The binder covers a surface of the Spirochaetales ribosome maturation factor RimP made up of an exposed strand edge, the helix beside it and the loop that follows the strand. All structures and outcomes here are computed, and no affinity has been measured.

Target sequence: MVDSDIYRKDLEELLAGAGLSLVELNVSRHRGSVQVRAVVYAPGGTGIDECARAHRLIQPRLQVLLSEPDFHLEVASPGVDRWIRSDREYSIFEGRGVRILLREGGEWLTGRIVKADPSGLTIRNARGERTLEYASIAKARLDYAQEGA

Starting binder: DEEVIKALEEIFERDFFKEFVDDSEIRKKALKFLKEKFEKGELSKEKTFIAKDYEIKGKVTTDENGKRYLLVWAKKKINGLPHHGFTKRKLN

Backbone model:
Amino acid sequence: MVDSDIYRKDLEELLAGAGLSLVELNVSRHRGSVQVRAVVYAPGGTGIDECARAHRLIQPRLQVLLSEPDFHLEVASPGVDRWIRSDREYSIFEGRGVRILLREGGEWLTGRIVKADPSGLTIRNARGERTLEYASIAKARLDYAQEGA
Amino acid sequence: DEEVIKALEEIFERDFFKEFVDDSEIRKKALKFLKEKFEKGELSKEKTFIAKDYEIKGKVTTDENGKRYLLVWAKKKINGLPHHGFTKRKLN
């Protein structure tokens, strides 16, 4: 099984030049062929055109990086209700609405992502800003309802 | 040609695509629709299957080098908001 992280930085840089973020990359071998799954994001909207553009950019770059002439590539948007799968994703989704379950007390916290960096995650809602350590988060998901008034 | 039919079946059986079209009856109907459009020679243009909160499109295209590809798009609405997927399969 190939570790996807060795390709991630190259593809992130490539996609950034086109205004796209790489949310998720999975590279695996299935029945003698390499299977690649990429989730991409554009702050202005990630539709079919953005996914097709990402596919057009990723395919030839991975052909070089994998040294594999035949592999299957699937590209998707993250979905408006995506469960966050790594701390890295919070910075990608800055400005988006989120629902967070805190480990202590079982409290749900909702708001918009204001800032995400290695030191923590800052969200804002009607009660103000709150900065969280990533370790305090049990799980989190994108929540479009938090993006309205 | 049998290559397109096989490619359509393989795409619809992948776990990634099942995530986007997560209703098995809609997957079956969409696959049947695209197969029928292909058999009638109609997939040289994009054909769209629509049901409930799903929209699935298919097209066979040829690049400048004569290589053929099967393109499949899927859209699923979640609370009225779209979630998109796209895949492209090289044909022999």

The binder's fourth strand runs along target residues 72 to 79, pairing through backbone hydrogen bonds with V75 and S77. Its second helix lies over target R37, E74 and A76. Each mutant is made from the running best, initially the starting binder, and compared with it.

Does F16L give this binder better predicted affinity than the running best has?

Prediction: No, poorer affinity. In the binder's second helix, F16 rests against target R37, E74 and A76. With leucine, the complex cannot be modelled reliably. Leucine is still hydrophobic, but may lack the breadth to cover this patch.

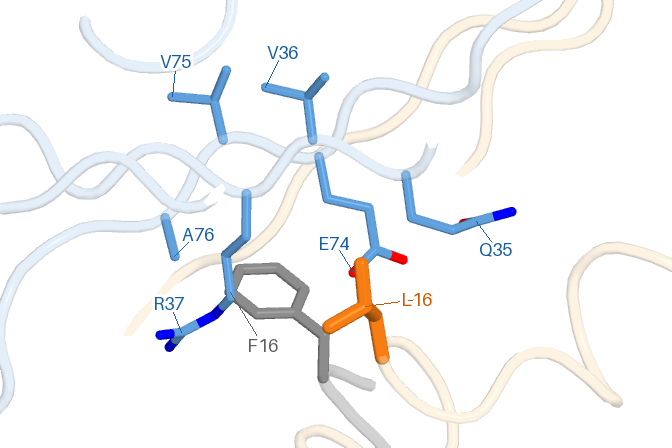
F16L near target R37, E74 and A76, with the old side chain gray, the new one orange and target residues blue. Throughout, dashed lines are the polar contacts of just the one model drawn; a bond that most other predictions lack is treated as absent in the text.

Should F16V+F86I be avoided?

Prediction: Yes, binding drops. Both edits trade rings for smaller, branched side chains: F16 over target R37, E74 and A76, and fourth-strand F86 against target A52 and H55. No dependable binding arrangement emerges, and the blame cannot be divided between the edits.

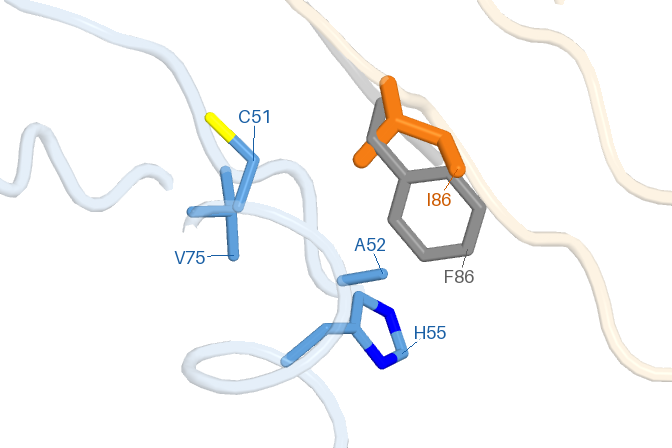
F86I, laid onto the earlier design's pose, near target C51, A52, H55 and V75.

Would the H83Q variant be preferred over the running best for engaging the target?

Prediction: Yes, it binds better. In the binder's fourth strand, H83 hydrogen-bonds to the backbone of target S77 and touches G79. Glutamine keeps both interactions and also reaches P78, perhaps because its flexible polar side chain follows the loop more closely. H83Q is carried forward.

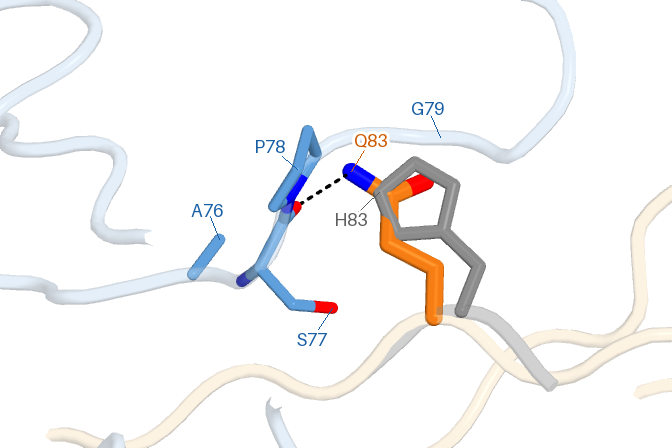
H83Q beside target S77, P78 and G79.

Does F16M improve on the running best's predicted affinity?

Prediction: No, much poorer affinity. Methionine replaces the ring over target R37, E74 and A76 with a flexible chain, and the binder's placement becomes uncertain. Hydrophobic character alone seems insufficient here.

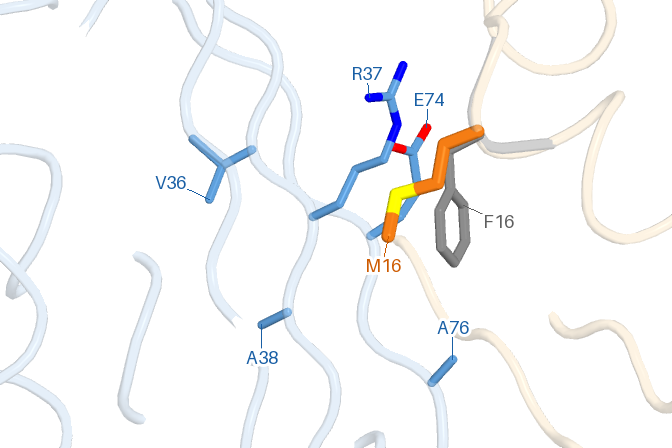
F16M, laid onto the earlier design's pose, near target R37, E74 and A76.

Should D15W+F16Q be avoided?

Prediction: Yes, binding drops. In the second helix, D15 only grazes target H30 and R37, and tryptophan merely brushes R37. Q16 keeps contact with R37 but gives up E74 and A76, while binder K88 loses contact with target H55. Reduced coverage at position 16 is a plausible cause, though the edits are not separated.

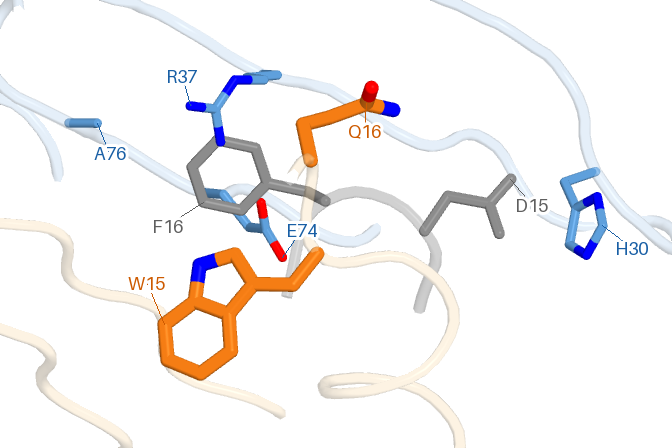
D15W+F16Q near target H30, R37, E74 and A76.

Would the F16R+T87R variant be preferred over the running best?

Prediction: No, the reference binds far better. F16 and fourth-strand T87 both touch target E74, and T87 also hydrogen-bonds to the backbone of target L73. Arginines could in principle pair with E74, but they also bring positive charge near target R37. With no trustworthy model of the complex, the cause remains open.

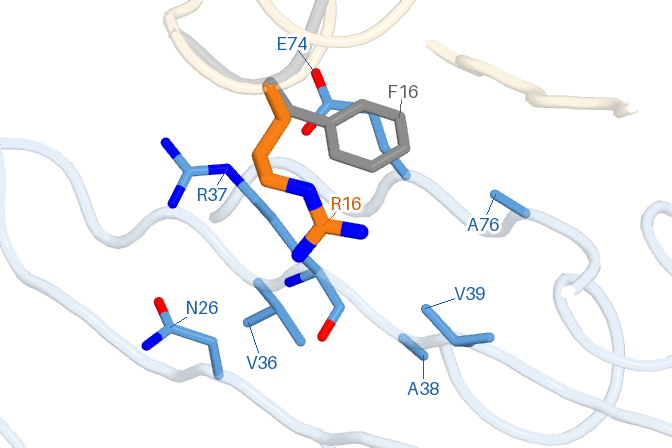
F16R, laid onto the earlier design's pose, near target R37, E74 and A76.

Does F86Y give this binder better predicted affinity than the running best has?

Prediction: No, about equal affinity. Tyrosine retains the ring's contacts with target A52 and H55 and the backbone bond to V75, and it also touches I48. The hydroxyl appears to fit without offering an advantage, so F86 stays.

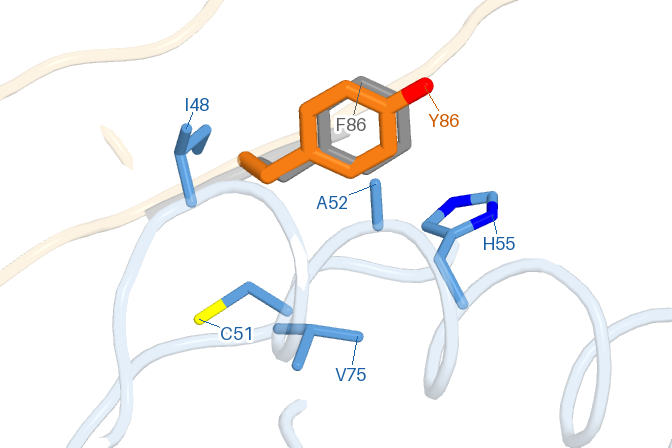
F86Y among target I48, A52, H55 and V75.

Should F16D be avoided?

Prediction: Yes, binding drops sharply. The ring's contacts with target R37, E74 and A76 give way to an unresolved binding mode. Aspartate might attract R37, but it covers little surface and puts negative charge beside E74.

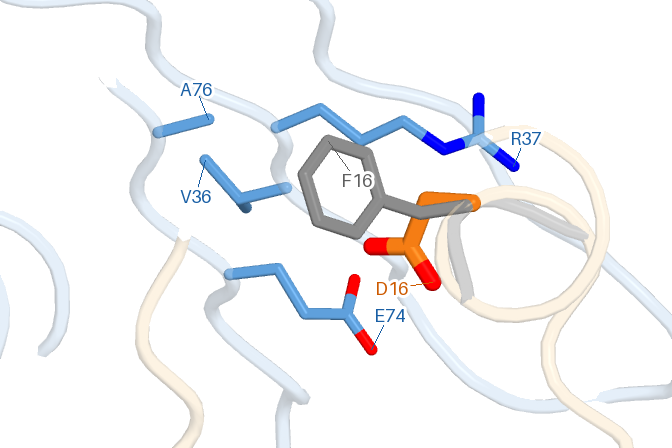
F16D, laid onto the earlier design's pose, near target R37, E74 and A76.

Would the R14S+Q83F variant be favored over the running best?

Prediction: No, the reference binds far better. From a binder loop, R14 touches target Q35, hydrogen-bonds to H72 and forms a salt bridge with E74. Serine lacks that reach and charge, while phenylalanine cannot supply Q83's side-chain hydrogen bond to target S77. The mutant has no reliable placement, and either edit could be responsible.

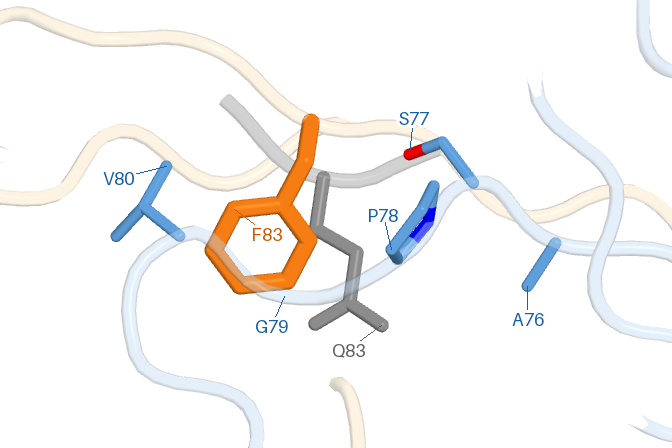
Q83F beside target S77, P78, G79 and V80.

Does H84F+G85Y improve on the running best's predicted affinity?

Prediction: Yes, much better affinity. In the fourth strand, F84 preserves histidine's contacts with target G47 and I48 and its backbone bonding to S77. G85 only skims target I48, V75 and A76, whereas Y85 lies against E74 and hydrogen-bonds to it. The gain comes even though binder Q83 loses its S77 bond and P78 contact, and binder K88 stops resting against target H55.

A less polar ring may suit I48, and tyrosine both adds contact and favors a strand more than glycine does. Neither edit can be credited alone, and both are carried forward.

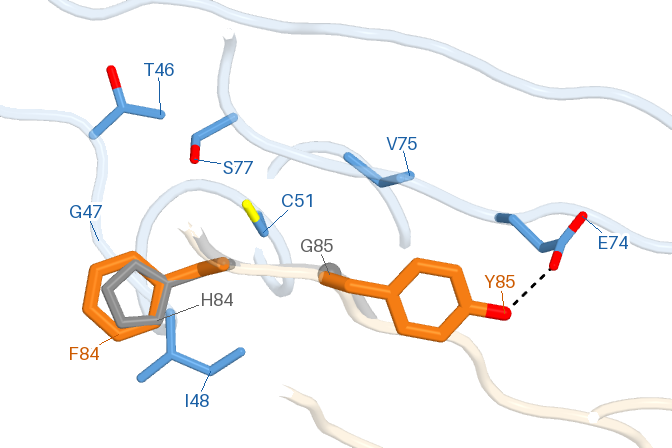
H84F+G85Y near target G47, I48, E74, V75 and S77.

Should E3Q+A30G be avoided?

Prediction: Not necessarily; it's neutral. These positions, in the binder's first and third helices, make no consistent target contact before or after the edits, which probably explains the result. Neither edit is kept.

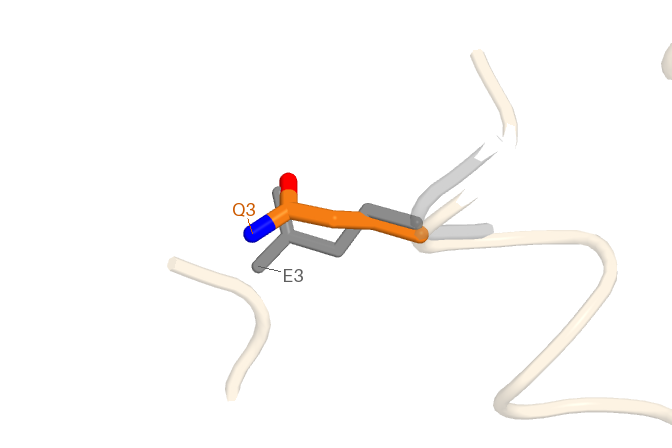
E3Q, with no target residue close enough to be drawn.

Would the F84Y+F86L variant be preferred over the running best?

Prediction: No; neither binds better. Y84 keeps the contacts with target G47, I48 and S77. L86 retains A52 and the V75 backbone bond, but exchanges I48 and H55 for C51. Binder Q83 recovers its S77 bond and P78 contact, and binder K88 rests against target H55 instead of bonding to it through the backbone. These shifts may balance out, and the running best stands.

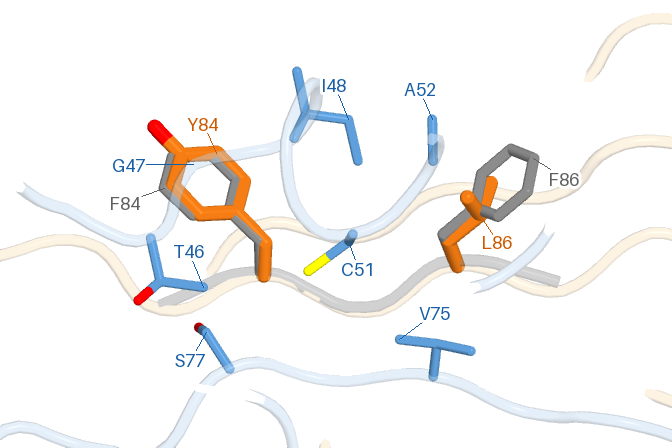
F84Y+F86L near target G47, I48, C51, A52 and S77.

Does F16Q give this binder better predicted affinity than the running best has?

Prediction: No, much poorer affinity. Glutamine still touches target R37 and E74 but loses A76, and binder K88 loses its backbone bond to target H55. Like the other single replacements here, this suggests that the broad, flat ring matters, even with F84 and Y85 in place.

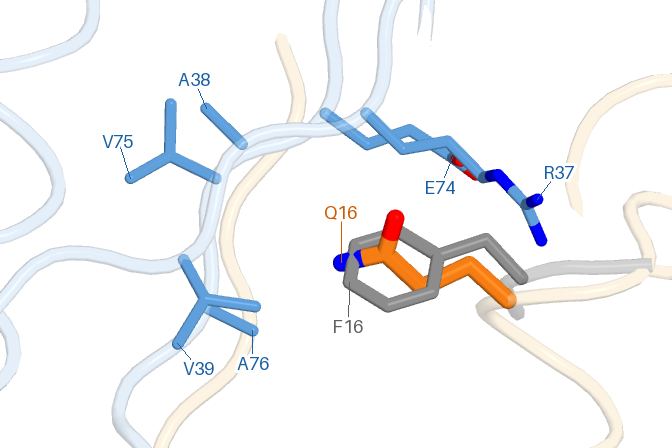
F16Q near target R37, E74 and A76.

Should F84M+F86Q be avoided?

Prediction: Yes, binding drops steeply. M84 keeps the contacts with target G47, I48 and S77. Q86 still pairs with V75, but leaves I48 and H55, touching C51 and hydrogen-bonding to the A52 backbone instead. Binder K88's backbone bond to target H55 also disappears. A polar amide may suit this largely nonpolar surface poorly, though losing the ring at 84 could also contribute.

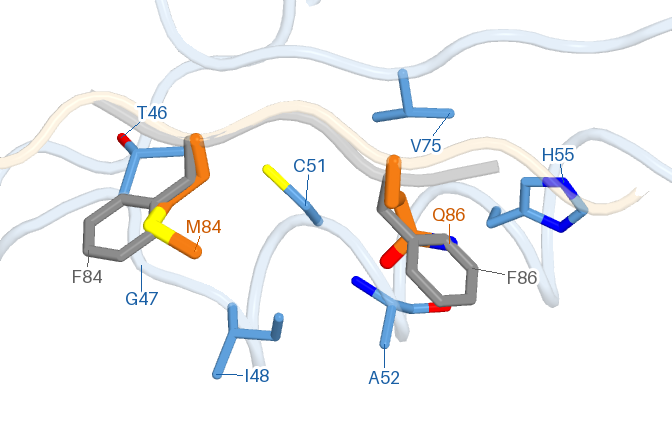
F84M+F86Q near target G47, I48, C51, A52 and H55.

Would the F86Y variant be preferred now that the running best carries F84 and Y85?

Prediction: No; neither binds better. Both rings contact target I48, A52 and H55, and the V75 backbone bond remains. Binder Q83 gains a hydrogen bond to the backbone of target V80 without evident benefit, so F86 is retained.

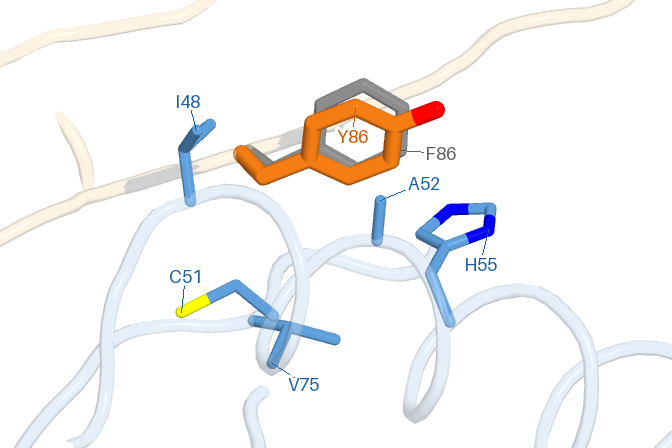
F86Y among target I48, A52, H55 and V75.

The best design overall carries H83Q+H84F+G85Y. Its interface is modelled with confidence, and it is predicted to bind far better than the starting binder.

Final binder: DEEVIKALEEIFERDFFKEFVDDSEIRKKALKFLKEKFEKGELSKEKTFIAKDYEIKGKVTTDENGKRYLLVWAKKKINGLPQFYFTKRKLN

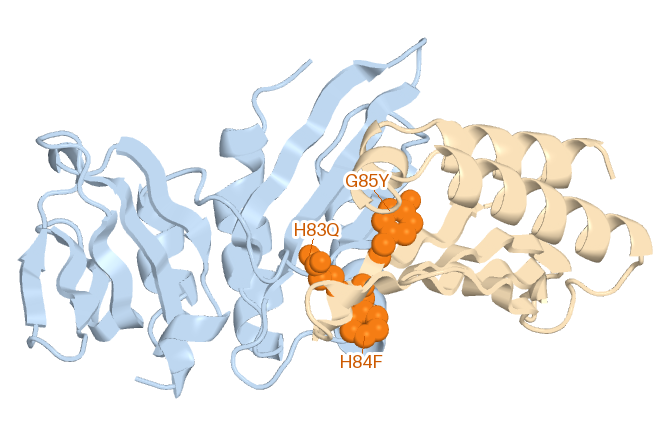
The final complex, with the target pale blue, the binder pale orange and side chains that differ from the start shown as orange spheres.

The predictions favor a binder strand that pairs with target V75 and S77 and carries large side chains on both faces. Phenylalanine at binder position 84, against target G47 and I48, works well together with tyrosine at 85, bonded to target E74. Position 86, facing the target helix, takes phenylalanine or tyrosine, and leucine is tolerated alongside Y84. At 83, glutamine improves on histidine beside the target loop.

Over target R37, E74 and A76, the predictions favor keeping binder F16, since every mutant that replaces it fares worse. Binder R14 and T87 supply hydrogen bonds and are prudent to keep, though neither is changed alone. Binder E19's salt bridge to target R37 and the nonpolar contacts of binder W73, I78 and L81 persist but go untested. The changes to avoid are replacing F16, combining R14S with Q83F, and exchanging the rings at 84 and 86 for methionine and glutamine.